# Reading a nanobody interface, change by change

The target is a putative transcriptional regulator from Pseudomonas.

Target sequence: MELRSAFGRVLQWMRVKQKLTQEDFANVSSRTYISTLERGRYVPTIEKLDTIAPVLGVHPVTLLVGSYALKESRSAKDLLAQIAQEAERMGLEAALPELGKSTRQS

Starting nanobody, numbered sequentially rather than by an antibody scheme: QLQLVESGGGLVQAGGSLRLSCTASGSGHPMGWFRQGPGKEREFVAYINWKGTGTYYADSVKGRFTISRDNAKNTLYLQMNSLKSEDTAVYYCAAYDYSRYSRLVWGKGTRVTVSS

Predicted starting complex, target first:
Amino acid sequence: MELRSAFGRVLQWMRVKQKLTQEDFANVSSRTYISTLERGRYVPTIEKLDTIAPVLGVHPVTLLVGSYALKESRSAKDLLAQIAQEAERMGLEAALPELGKSTRQS
Amino acid sequence: QLQLVESGGGLVQAGGSLRLSCTASGSGHPMGWFRQGPGKEREFVAYINWKGTGTYYADSVKGRFTISRDNAKNTLYLQMNSLKSEDTAVYYCAAYDYSRYSRLVWGKGTRVTVSS
Repeated sequence: MELRSAFGRVLQWMRVKQKLTQEDFANVSSRTYISTLERGRYVPTIEKLDTIAPVLGVHPVTLLVGSYALKESRSAKDLLAQIAQEAERMGLEAALPELGKSTRQS
Repeated sequence: QLQLVESGGGLVQAGGSLRLSCTASGSGHPMGWFRQGPGKEREFVAYINWKGTGTYYADSVKGRFTISRDNAKNTLYLQMNSLKSEDTAVYYCAAYDYSRYSRLVWGKGTRVTVSS
């Protein structure tokens, strides 16, 4: 299954599970755009994902985990375990403070 | 800046009831309750969406706890009935900040102690 189709299915499922309508996203996106996403026409930008996910009460990465798990036909739990292992191996936690620094002014 | 204030915690006998409240100020809505028992990690308790149309509960509290909200007061409630000693914890309110970051914001917590 294509990523855009997987994302659309996960988005719709989460919305319906919470008894929300597409119009309940009106403060952050149009109903038409949400409908288009759910039909699998697009994958949103990371920034758009940040505005949509709070309406569902989830982190945007939660939507992505569900989408990739569905696309890859694997459990979300297994995918999360892989992500955690990769972040540890790369030393992501140790890098975050340094990546967050501004260039110091001379 | 989004701030959350929990209240309603206290000491209660097993089988008793408490009602927790969480009031948010700023650009966000409280949506959930978590708890941290002695020596344990913070765990999910209950969720309600901003519209109040969807709820979800941890299995350990299903049928005993009820989450609700009053959007006019930007306040979240947790009605806790049939309390057990294992419900002893600090209870935290959670909300999503509507800023560009999808961050959970936590309150300071309110302590619930259930005695036998």

Every structure and outcome here is computed, and none rests on a binding measurement.

## The central contacts and their neighbours

What happens when the binder takes Y47R, K51R, Y96K and Y98I together? In the starting design, the first reference, Y47 hydrogen-bonds to target Q18 and L56, K51 forms a salt bridge with target D24, and Y96 and Y98 lie against target P54.

Prediction: The variant is far less likely to bind, by the model, and has no reliable pose. Losing three aromatic rings may be the cause, but no single change can be blamed.

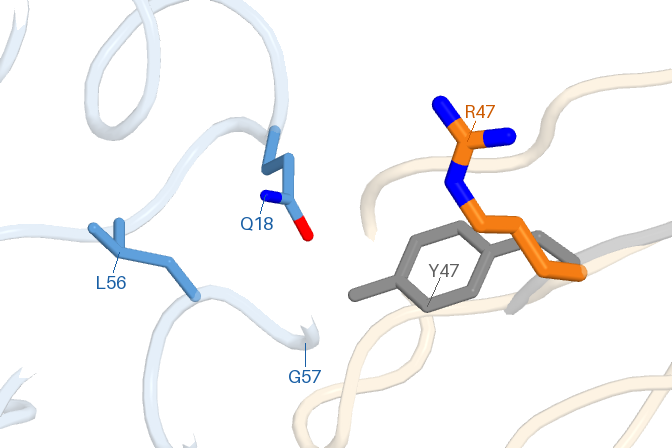
Y47R overlaid on the earlier pose, with the old side chain gray, the new one orange and target Q18, L56 and G57 blue. The close-ups each come from a single predicted structure, whose polar contacts are dashed; the discussion ignores those that don't recur across predictions.

Binder T53 hydrogen-bonds to the backbone of target Q18 and K19 and rests against K19. What does T53S do?

Prediction: The predicted effect is negative, and the binder cannot be placed with confidence. Serine keeps the hydroxyl, so threonine's methyl group may supply packing or help aim the bonds.

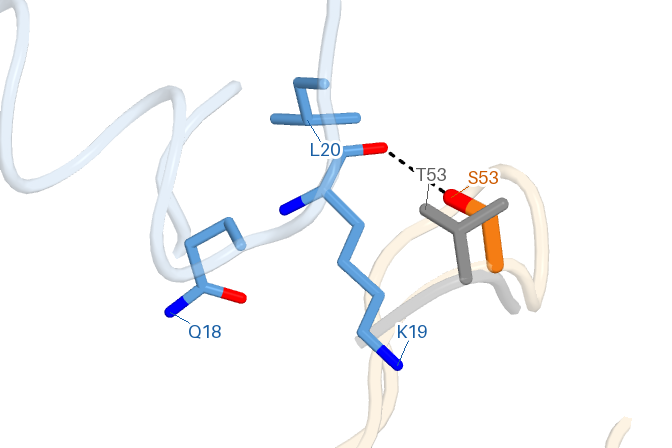
T53S beside target Q18, K19 and L20.

How does W50H fare, given that the binder's tryptophan lies against target D24 and V55?

Prediction: It is predicted to be beneficial and enters the reference. H50 touches target L20 and D24 and hydrogen-bonds to the D24 backbone, while binder Y98 picks up target V55. A smaller, polar ring seems to suit this partly polar spot.

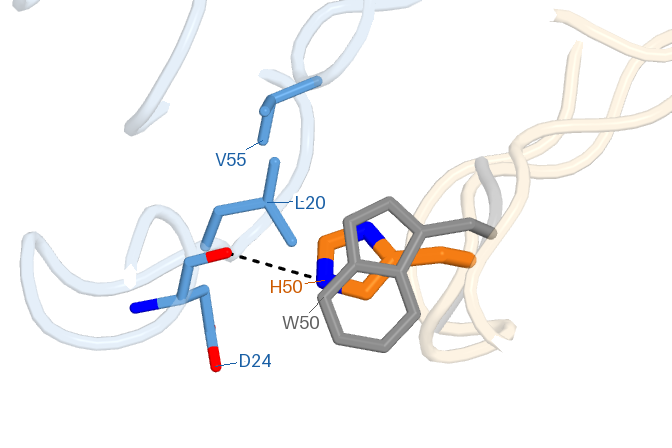
W50H with target L20, D24 and V55.

Binder G28 only grazes target N27. What follows from G28K?

Prediction: The change is predicted to be neutral and is not kept. The lysine finds no lasting partner, perhaps because it points into solvent.

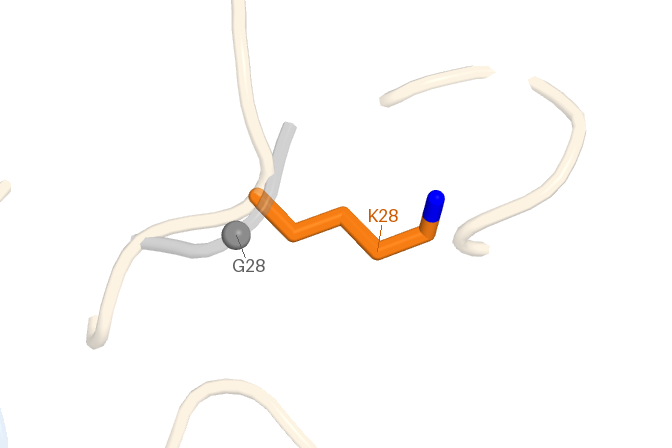
G28K, with no target residue near enough to draw.

Binder G54 just brushes target Q18. What comes of adding a methyl group through G54A?

Prediction: The predicted effect is positive, so the reference now carries W50H and G54A. Alanine settles against target Q18, plausibly filling a small gap, although binder Y56 eases away from target K17.

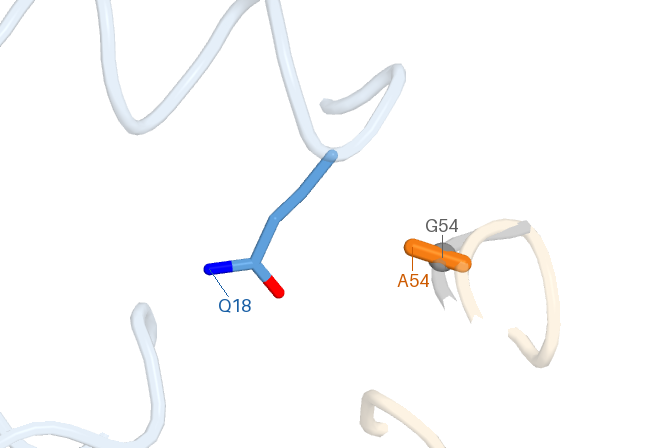
G54A next to target Q18.

## Around target Q18 and G57

What do Y47Q, A54V, Y56W and Y101R do in combination? Binder Y47 bonds to target Q18 and L56, A54 touches target Q18, Y56 skims target K17 and Q18, and Y101 rests on target D50.

Prediction: The set is predicted to be very harmful, leaving no dependable pose. Glutamine may be too short to replace Y47, or the larger residues may crowd target Q18; the trial cannot separate these causes.

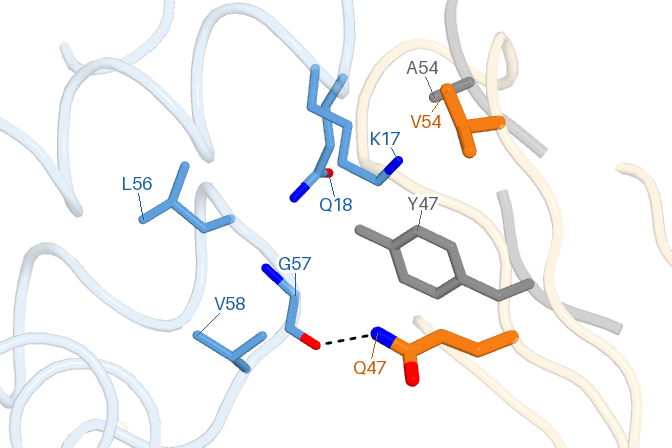
Y47Q and A54V with target K17, Q18, L56, G57 and V58.

Binder Y56 makes only glancing contact with target K17 and Q18. What is the effect of Y56Q?

Prediction: By the model, binding is about as likely as before, and the reference stays. Glutamine hardly reaches target Q18, suggesting that this position contributes little.

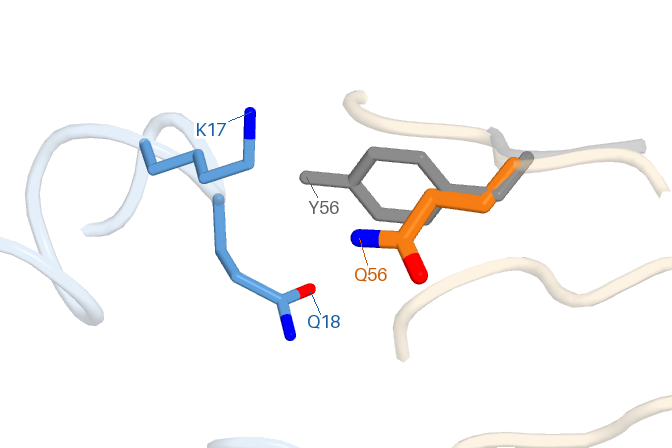
Y56Q near target K17 and Q18.

Binder P30 sits against target V55 and G57. How does P30S compare?

Prediction: It is predicted to be deleterious. Serine only skims target P54, V55 and G57, and binder S102 loses target P60. Proline's rigid, nonpolar ring probably fits this surface better.

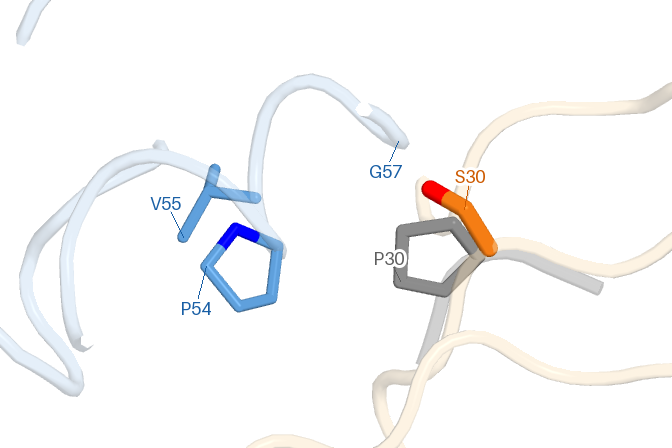
P30S with target P54, V55 and G57.

## The surfaces at target D24 and P54

What results from N49Y, H50R, K51W and Y101H together? Binder N49 bonds to the backbone of target Q18, H50 and K51 engage target L20 and D24, and Y101 touches target D50.

Prediction: The predicted effect is strongly negative, and no trustworthy pose emerges. Added bulk and the loss of the lysine's salt bridge are plausible causes, though neither is isolated.

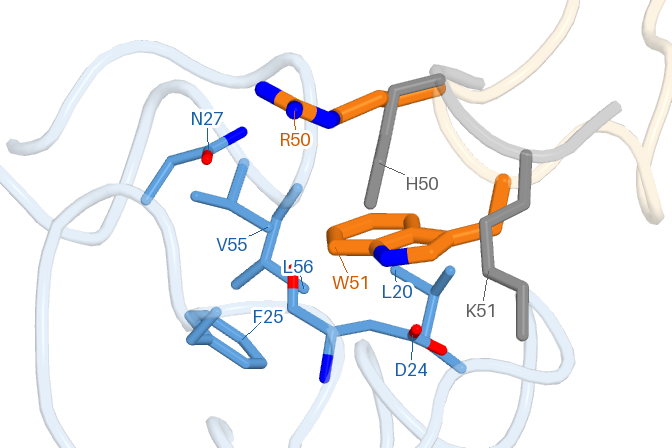
K51W and H50R overlaid on the earlier pose, with target L20, D24, F25, N27, V55 and L56.

Binder Y98 spreads across target N27, V28, P54 and V55. What does Y98H do?

Prediction: It is predicted to be harmless, but brings no gain and is not adopted. Histidine retains only target V28. The contacts do not explain why so much packing can go at no cost.

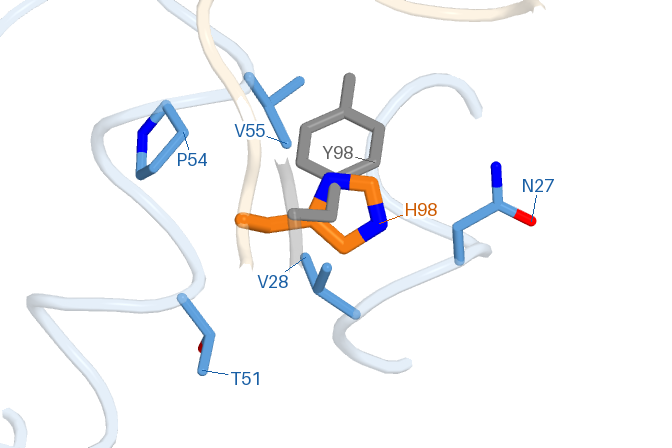
Y98H among target N27, V28, T51, P54 and V55.

Binder Y96 covers target P54, G57 and V58. What happens with Y96V?

Prediction: The design becomes much less likely to bind, by the model. Valine still meets target P54 and G57 but misses V58, and binder P30, Y98 and S102 each lose a contact. The long aromatic side chain may seat this whole region.

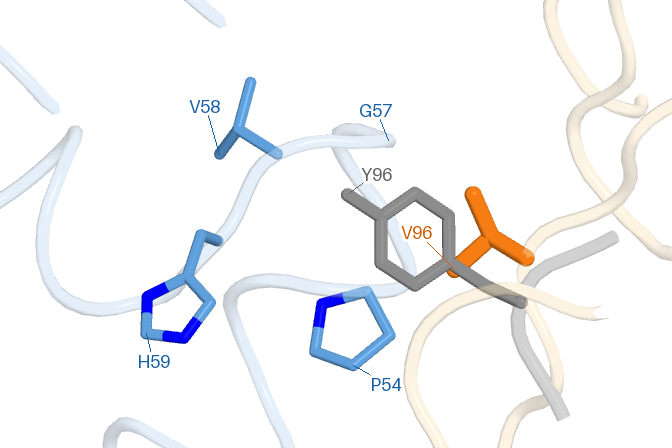
Y96V with target P54, G57, V58 and H59.

Binder K51 lies along target L20 and pairs with the charge of target D24. How does K51D fare?

Prediction: It is predicted to be highly deleterious, with no reliable placement of the binder. Aspartate probably turns attraction to target D24 into repulsion, and it lacks lysine's long carbon chain for packing.

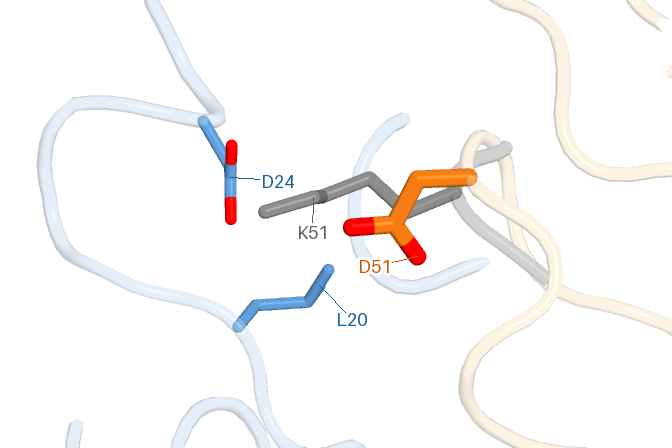
K51D overlaid on the earlier pose, beside target L20 and D24.

## The rim at target K17, N27 and D50

What comes of Y56A, which removes the binder ring that brushes target K17 and Q18?

Prediction: The predicted effect is negligible, and the reference keeps tyrosine. Alanine makes no stable target contact. Together with Y56Q, this suggests that the ring is dispensable.

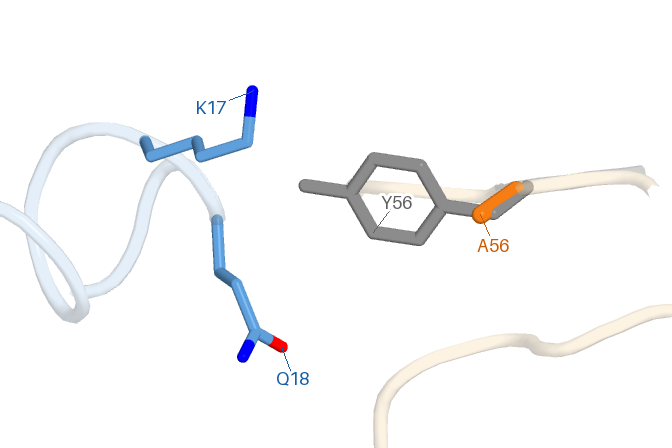
Y56A near target K17 and Q18.

How does the combination of G28K, H50Q, Y101R and S102G compare? Binder G28 grazes target N27, H50 meets target L20 and D24, Y101 rests on target D50, and S102 on target P60.

Prediction: The set is predicted to be helpful, and all four changes join the reference. Binder Q50 hydrogen-bonds to the backbone of target V55, and R101 lies against target D50. Binder G102 makes only faint contacts, and K28 no steady one. The new bond or a positive charge near the acidic target D50 may help, but the credit cannot be assigned.

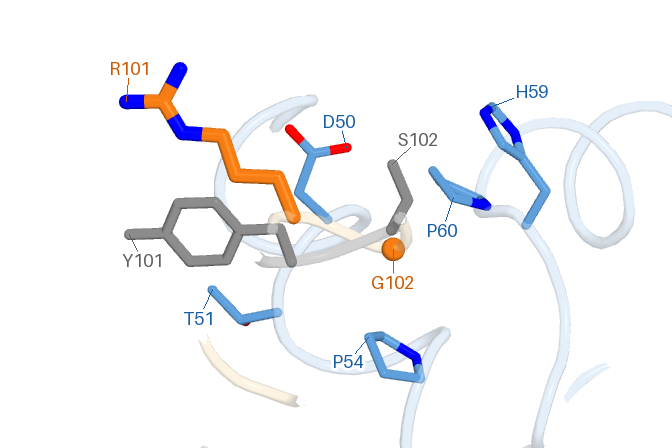
S102G and Y101R with target D50, T51, P54, H59 and P60.

## The target backbone near G57 and Q18

Binder P30 now rests on target G57 alone. What does P30M do?

Prediction: The predicted effect is sharply negative, and the pose becomes uncertain. Methionine may be too long for a position so close to the target backbone, and it lacks proline's rigidity.

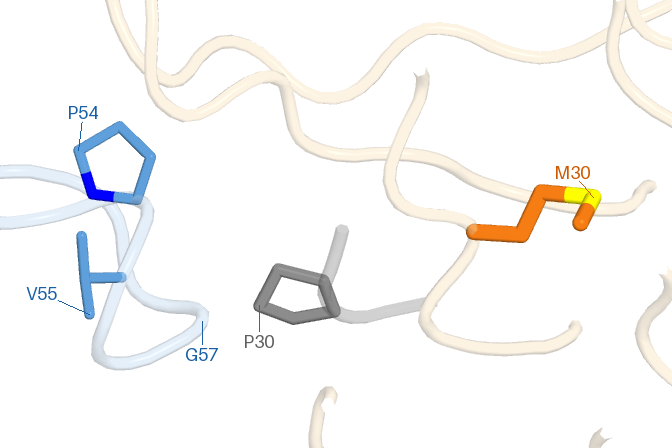
P30M overlaid on the earlier pose, with target P54, V55 and G57.

What about P30G, which removes the binder ring lying on target G57?

Prediction: This too is predicted to be very harmful. Glycine holds no contact; binder H29 meets target P54 and V55, while Y47 and T53 lose hydrogen bonds to target Q18. Since serine, methionine and glycine all fall short, proline probably shapes the loop as well as packing.

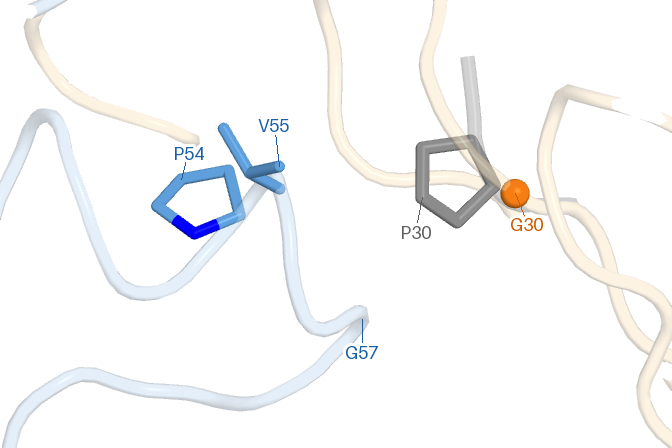
P30G with target P54, V55 and G57.

Binder N49 hydrogen-bonds to the backbone of target Q18. What follows from N49L?

Prediction: By the model, the variant is far less likely to bind, and it finds no convincing pose. Leucine is similar in size but its side chain cannot hydrogen-bond, which points to the amide as the useful feature.

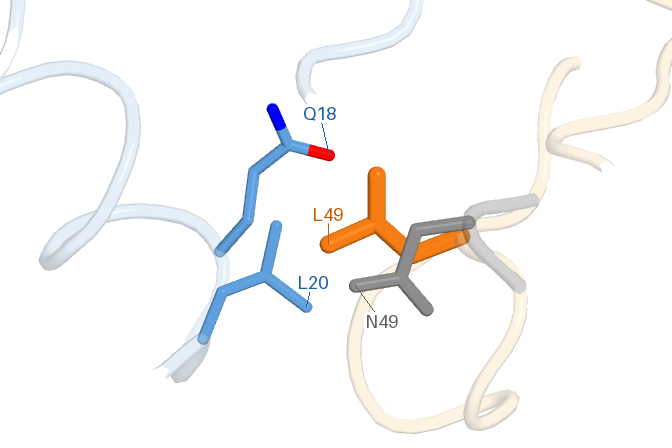
N49L overlaid on the earlier pose, near target Q18 and L20.

Binder Y47 lies on target G57 and hydrogen-bonds to target Q18 and the L56 backbone. What is the effect of Y47F?

Prediction: It is predicted to be severely deleterious, with no well-defined pose. Only the hydroxyl is removed, so its hydrogen bonds appear to anchor the interface.

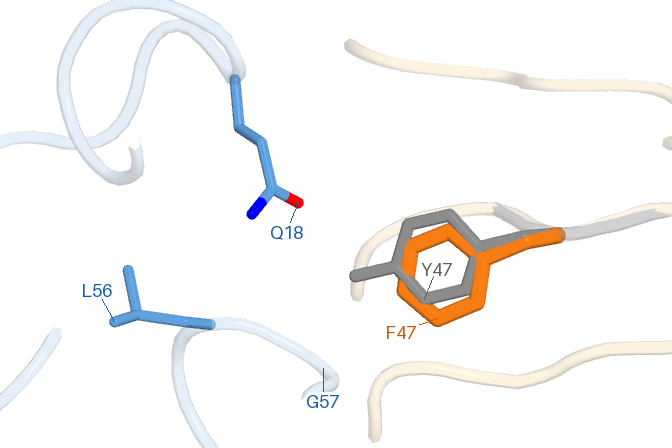
Y47F overlaid on the earlier pose, with target Q18, L56 and G57.

## The whole interface

The best design carries G28K, W50Q, G54A, Y101R and S102G. By the model, it is far more likely to bind than the starting nanobody, and its interface is predicted with confidence.

Final sequence: QLQLVESGGGLVQAGGSLRLSCTASGSKHPMGWFRQGPGKEREFVAYINQKGTATYYADSVKGRFTISRDNAKNTLYLQMNSLKSEDTAVYYCAAYDYSRRGRLVWGKGTRVTVSS

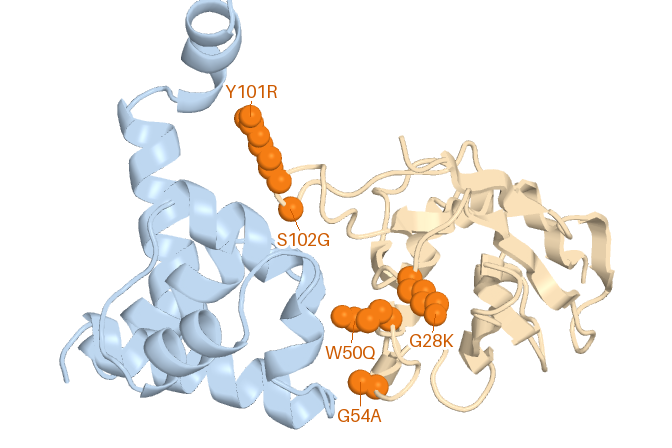
The final complex, with the target pale blue, the binder pale orange and side chains that differ from the start as orange spheres.

Around target Q18, the predictions favor precise hydrogen bonding from binder Y47, N49 and T53, with a small alanine at 54 for packing. They favor the positive binder K51 opposite target D24, and rigid P30 and aromatic Y96 against the target stretch from P54 to V58.

At binder position 50, histidine is preferred to tryptophan. Glutamine there, like arginine at 101 beside target D50, has support only as part of a combination. Binder positions 28, 56 and 98 tolerate the single changes tried.

The predictions argue against removing the hydroxyl at binder position 47, the amide at 49 or the methyl at 53, and against reversing the charge at 51, shrinking Y96 or replacing P30.